# Nanobody mutations against a VapC family toxin

The target is a type II toxin-antitoxin system VapC family toxin from Bacteroidota.

Target sequence: MGNDGGGALRAMSFLLDSHTLIWAIVYPEKLSVAATKIIEAQESNIYLSSVSLWEISIKFNLKKLHMKGVTPPKLLDEAKKIGIKVVPLLEDESSSFFNLPLQNHRDPFDRMLVWQCIKRNYTIISKDKRLKTYEPIGLLITW

Starting nanobody, numbered sequentially along the chain: QVQLQESGGGLVQPGGSLRLSCAASGTDFSSNPMGWYRQAPGKERELVASINNVGRTYYAESVEGRFTISRDNVKNTLYLQMNSLKPEDTAMYYCRDFPSGSWGQGTQVTVSS

Structure prediction before any mutation:
Amino acid sequence: MGNDGGGALRAMSFLLDSHTLIWAIVYPEKLSVAATKIIEAQESNIYLSSVSLWEISIKFNLKKLHMKGVTPPKLLDEAKKIGIKVVPLLEDESSSFFNLPLQNHRDPFDRMLVWQCIKRNYTIISKDKRLKTYEPIGLLITW
Amino acid sequence: QVQLQESGGGLVQPGGSLRLSCAASGTDFSSNPMGWYRQAPGKERELVASINNVGRTYYAESVEGRFTISRDNVKNTLYLQMNSLKPEDTAMYYCRDFPSGSWGQGTQVTVSS
């Protein structure tokens, strides 16, 4: 039974990290119950970043991803079909990135997604517990 | 341009209390995660407390239970209530707007007998 004491049913904006995007399209059974509910909710605004598409394309070329034969362009097409919207990396976001403290975390793709979420007031949907290091500086995380 | 102005610092005895304020302008305050940092002489700035736009808070271990961060989105003001002050809390306290990376000028807190 979910706790209903903290939930507001207002429009909220969520950003998928790269693994969550792949799971939502190719391996939906790997999503948590909460992530599934958020992605399926009528009132949720679900985004993916062009940064994630870039990361996925790199890792696909490196043969580090197994997406059941789905290519990165096909992954994008399928995401759009289920209502996931794409946000670009804006010049203001990239140029201000130096304001994000290192937090002993070096993954540039994850760090850029974190920064986009802070600047855009998005909640990141991610299973990656390493992102918790950013909660003190404003990151909202759910899984 | 984001502008942050801290106030409320001063000299206080150990065990005393102070309330810091940070007035913000030039930003969409109600949407922004905000924080208080401090810097003691010879040390780096450290995060003391933060609060996001939905009211979730973080506290450094050294101040948890003694300090309370809050915000007033009508007045665009961030607060830090500091209770049970100790000499090691002596520092310049700074307000920060995380999305812009902006800092205030700071307000001095001195805890001494």

All structures and binding outcomes here are computed predictions, not measurements.

## 1. Positions 53 and 99

The first design changes N to I at position 53 (CDR2) and P to V at position 99 (CDR3). It is predicted to bind more tightly than the starting nanobody and becomes the current lead.

Binder N53 hydrogen bonds to target N121, whereas I53 packs against both N121 and L140, a hydrophobic strand residue suited to a greasy partner. V99 gives up proline's backbone hydrogen bond to target K119 and only grazes W115, I118 and K119. Nearby, binder S31 gains a backbone hydrogen bond to target N121, and binder N52 settles against L140. Either mutation could be responsible for the gain.

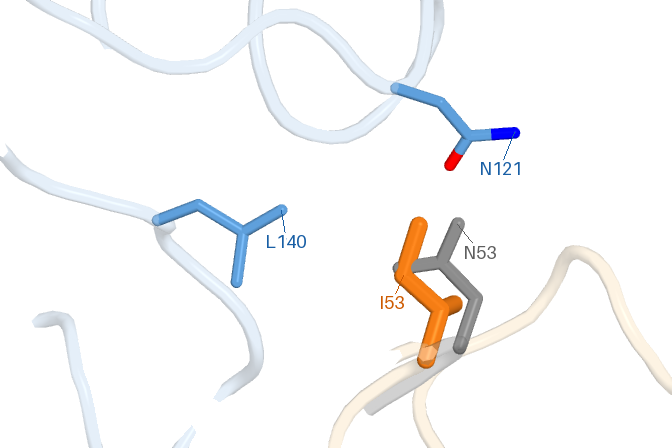
N to I at position 53 beside target N121 and L140, with the old side chain gray, the new one orange and target residues blue. Here and below, any dashes link polar atoms that lie close in one sampled model; only those that persist from model to model count as bonds in the text.

## 2. Position 53

Next comes I to L at position 53. The predicted verdict is a loss, so isoleucine stays.

Leucine still reaches target N121, but both it and binder N52 lose contact with L140. These isomers branch at different carbons, which suggests that shape matters here as well as hydrophobicity.

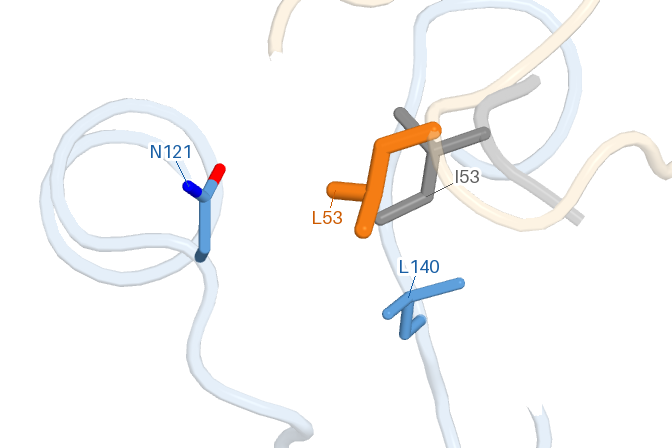
I to L at position 53, with target N121 and L140.

## 3. Positions 31 and 58

This design pairs S to G at position 31 (CDR1) with Y to W at position 58 (CDR2). In predicted binding, it is a step backward from the current lead, and neither mutation is kept.

G31 only brushes target N121, without serine's backbone hydrogen bond. Binder Y58 lies against target E135 and P136, while the bulkier tryptophan keeps only P136. Both sites lose something, so this design alone cannot assign blame.

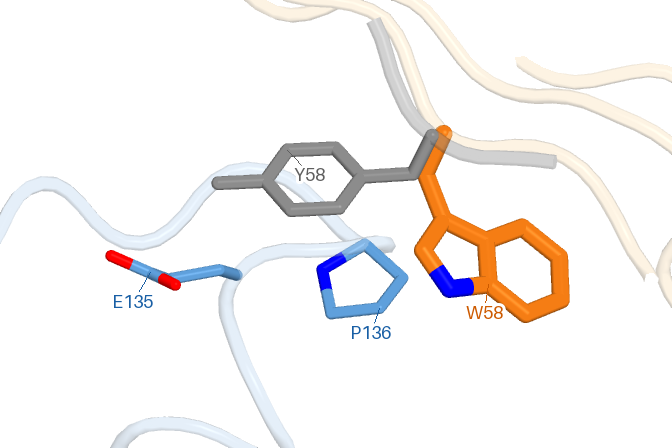
Y to W at position 58, with target E135 and P136.

## 4. Position 99

Relative to the current lead, V to Y at position 99 leaves the predicted association about the same. Valine stays.

Where valine makes only glancing contacts, tyrosine packs against target K119 and hydrogen bonds to it through the backbone. However, binder S31 loses its bond to target N121, and the two effects may cancel.

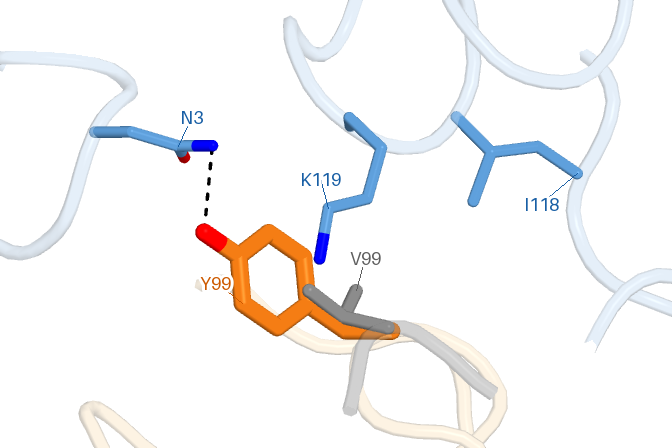
V to Y at position 99, with target N3, I118 and K119.

## 5. Position 58

With Y to V at position 58, predicted binding weakens sharply, and the current lead stands.

The variant has no reliable docked arrangement, so its contacts cannot be read. Aromatic rings stack well on proline, and valine is probably too short to replace tyrosine's flat face against target P136 and E135.

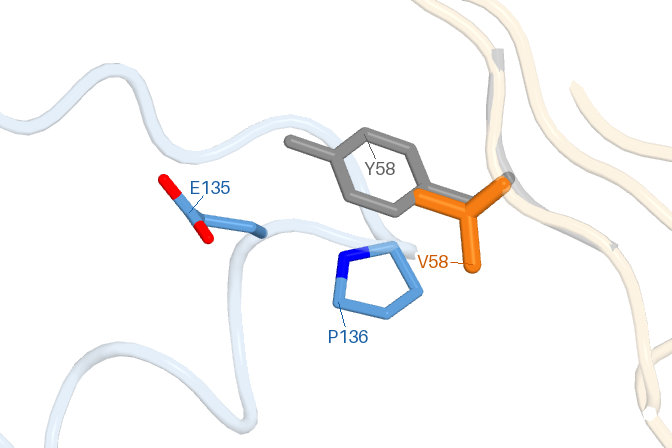
Y to V at position 58, overlaid on the earlier design's pose, with target E135 and P136.

## 6. Position 31

On its own, S to G at position 31 is predicted to bind about as tightly as the current lead, which keeps its serine.

The hydrogen bond to target N121 survives this time, as a backbone bond needs no side chain. This points to tryptophan, alone or in combination with glycine, as the likely trouble in design 3.

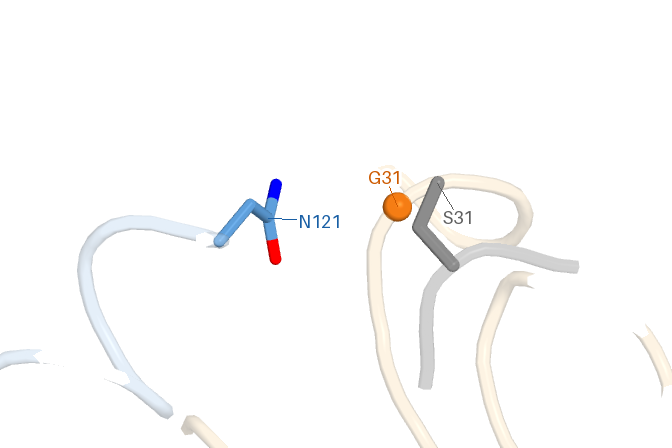
S to G at position 31, with target N121.

## 7. Position 50

For S to H at position 50, in CDR2, the computed verdict is a large loss. Serine is retained.

Binder S50 hydrogen bonds to the backbone of target P136. The histidine variant cannot be placed with confidence, plausibly because its ring is too large for a spot so close to the target's main chain.

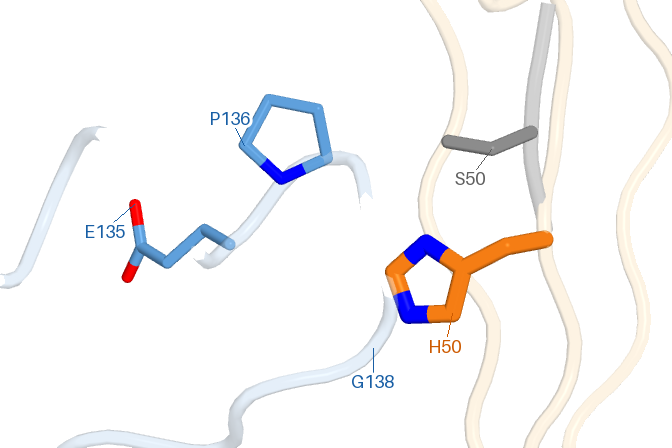
S to H at position 50, with target E135, P136 and G138.

## 8. Positions 31 and 98

Combining S to Y at position 31 with F to V at position 98 (CDR3) sets predicted binding back, and both are dropped.

Y31 loses the backbone bond to target N121 and merely skims G7, R10 and N121. V98 still packs against target I137, though with less surface to offer than phenylalanine. A new contact between binder P33 and target I118 apparently does not compensate, and the two mutations' effects cannot be separated.

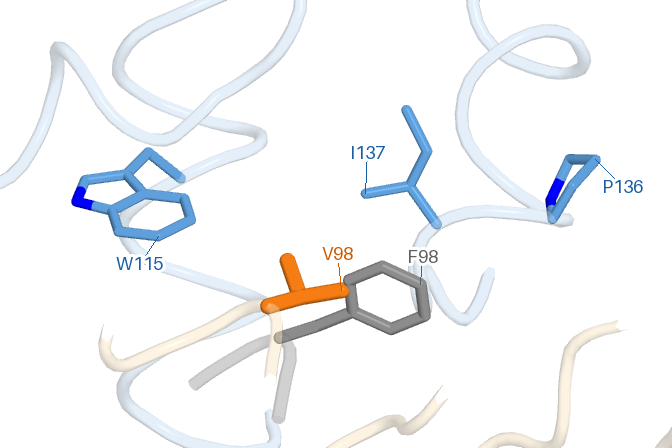
F to V at position 98, with target W115, P136 and I137.

## 9. Positions 56 and 98

Together, R to W at position 56 (CDR2) and F to R at position 98 greatly weaken the predicted association. The current lead is unchanged.

No trustworthy pose emerges. Binder R56 forms a salt bridge with target E135 in the starting design, though it only grazes that residue in the current lead. Tryptophan removes the complementary charge, while R98 puts a charge where phenylalanine meets hydrophobic target I137. Either could be costly.

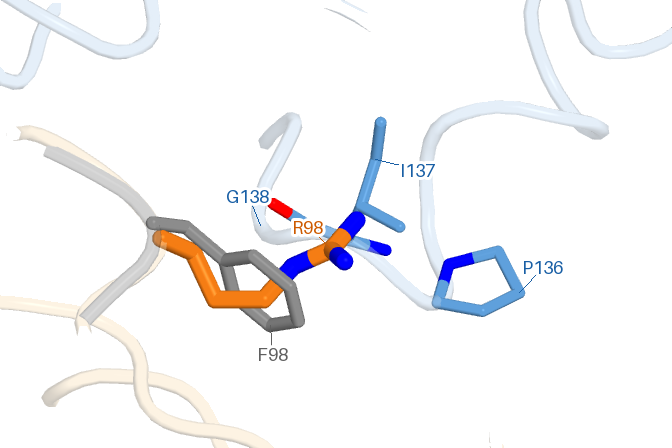
F to R at position 98, overlaid on the earlier design's pose, with target P136, I137 and G138.

## 10. Position 50

With S to T at position 50, predicted binding falls steeply, so serine stays.

Threonine keeps a hydroxyl that could in principle bond to the backbone of target P136, yet the complex has no dependable pose. Taken with histidine, this suggests a site too tight for even one extra methyl group.

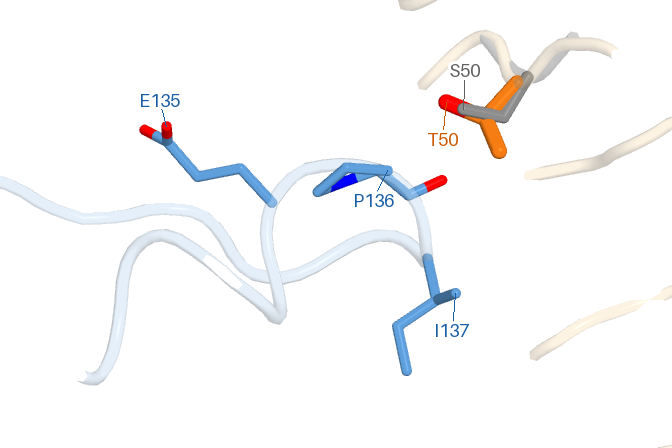
S to T at position 50, overlaid on the earlier design's pose, with target E135, P136 and I137.

## 11. Position 58

The variant with Y to F at position 58 is expected to bind more tightly and becomes the current lead.

Both rings pack against target E135 and P136, so the contacts do not explain the gain. Tyrosine's hydroxyl may cost something to shield from water without earning a hydrogen bond in return.

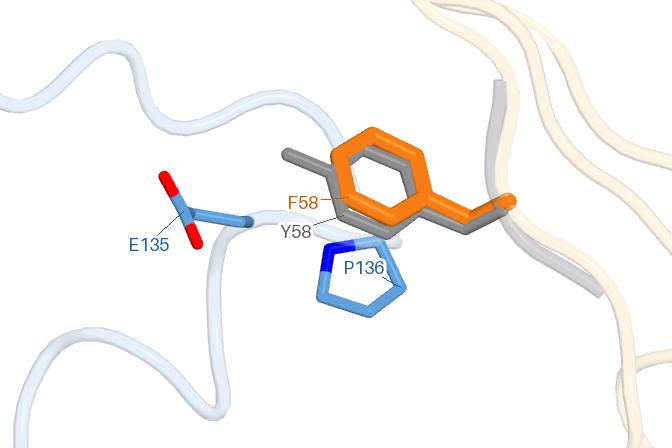
Y to F at position 58, with target E135 and P136.

## 12. Positions 58 and 98

For F to V at position 58 plus F to Y at position 98, the predicted verdict is a large loss. Both phenylalanines remain.

The mutations remove the ring on target E135 and P136 and add a hydroxyl to the ring on I137, leaving no convincing pose. V58 alone has a similar effect in design 5, so little can be concluded about Y98.

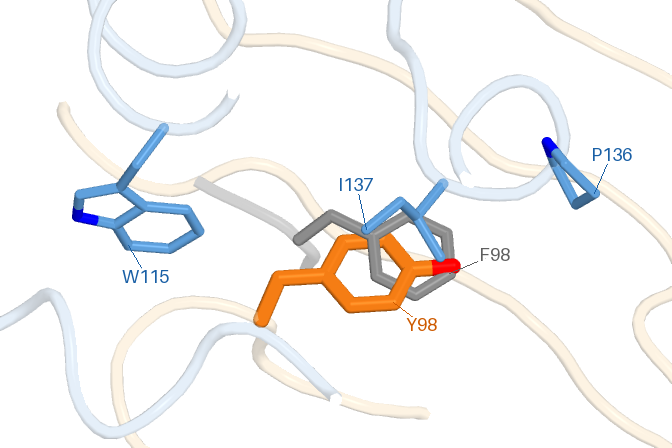
F to Y at position 98, with target W115, P136 and I137.

## 13. Position 99

In predicted binding, V to K at position 99 is an improvement, and this design becomes the current lead.

Replacing valine's light touches, lysine packs against target K119 and forms a backbone hydrogen bond to it, as tyrosine does. It also hydrogen bonds to target N121. Its long, flexible chain and polar tip may be what lets it serve both partners, despite the like charge on K119. Elsewhere, binder S30 gains a backbone bond to target R10, and binder V54 packs against L140.

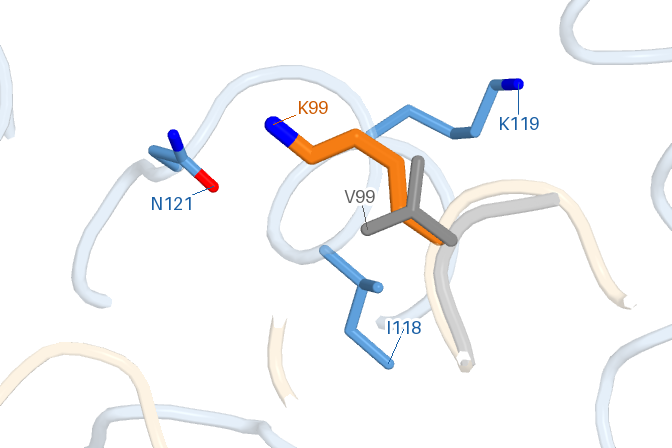
V to K at position 99, with target I118, K119 and N121.

## 14. Position 98

Relative to the current lead, F to L at position 98 greatly weakens the modelled association and is not kept.

Leucine still packs against target I137, so the contacts alone do not account for the drop. A broad, flat ring may fill this space in a way that a branched chain cannot.

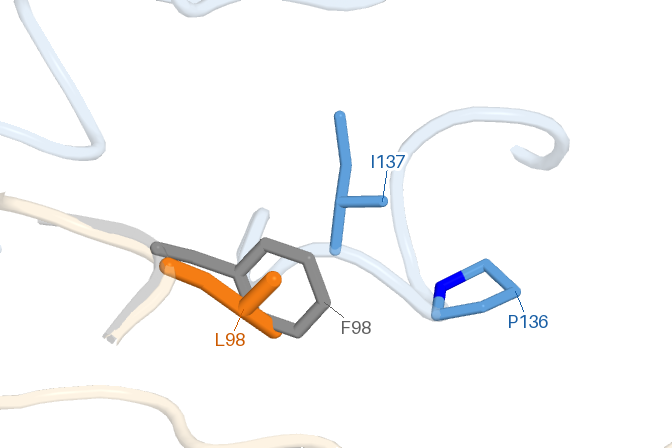
F to L at position 98, with target P136 and I137.

## 15. Position 56

With R to T at position 56, predicted binding weakens, and arginine stays.

In the current lead, binder R56 forms a salt bridge with target E135. Short, neutral threonine makes no lasting target contact. The contacts of binder S30 with R10 and binder V54 with L140 also disappear, suggesting that the bridge helps seat the whole nanobody.

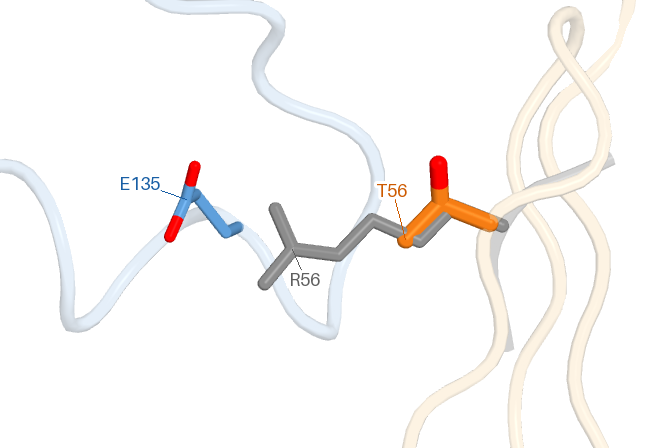
R to T at position 56, with target E135.

## What this target wants

The best design overall is design 13, which carries I53, F58 and K99. It has a confidently modelled interface and is predicted to bind far better than the start.

Final sequence: QVQLQESGGGLVQPGGSLRLSCAASGTDFSSNPMGWYRQAPGKERELVASINIVGRTFYAESVEGRFTISRDNVKNTLYLQMNSLKPEDTAMYYCRDFKSGSWGQGTQVTVSS

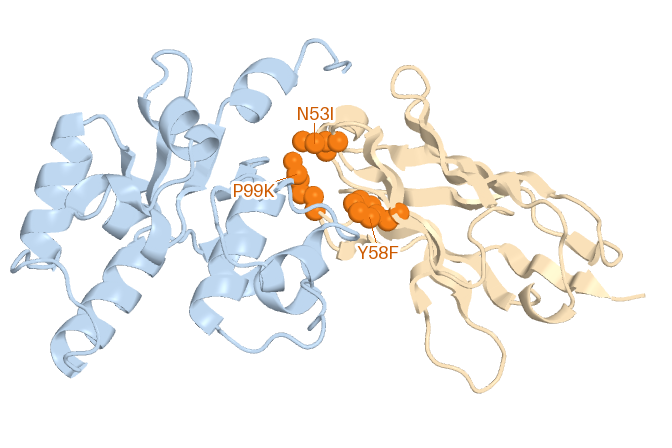
The final complex, with the target pale blue, the binder pale orange and side chains that differ from the start as orange spheres.

The predictions favor a close fit along the target's stretch from E135 to L140. On the binder, that means positively charged R56 opposite E135, a phenylalanine ring at 58 over P136, small S50 bonding to the P136 backbone, and aromatic F98 against I137. Isoleucine at 53 covers L140, helped by binder N52 and V54.

Around target K119 and N121, the predictions favor long, polar lysine at binder position 99. Binder S30 and S31 add hydrogen bonds to target R10 and N121, though position 31 tolerates glycine. Binder R96 and S100 hydrogen bond to target N99, but neither is varied here.

The predictions argue against enlarging binder position 50, replacing the rings at 58 or 98 with aliphatic side chains, putting leucine at 53, or removing the charge at 56. Tryptophan at 58 is also suspect, although it appears only alongside another mutation.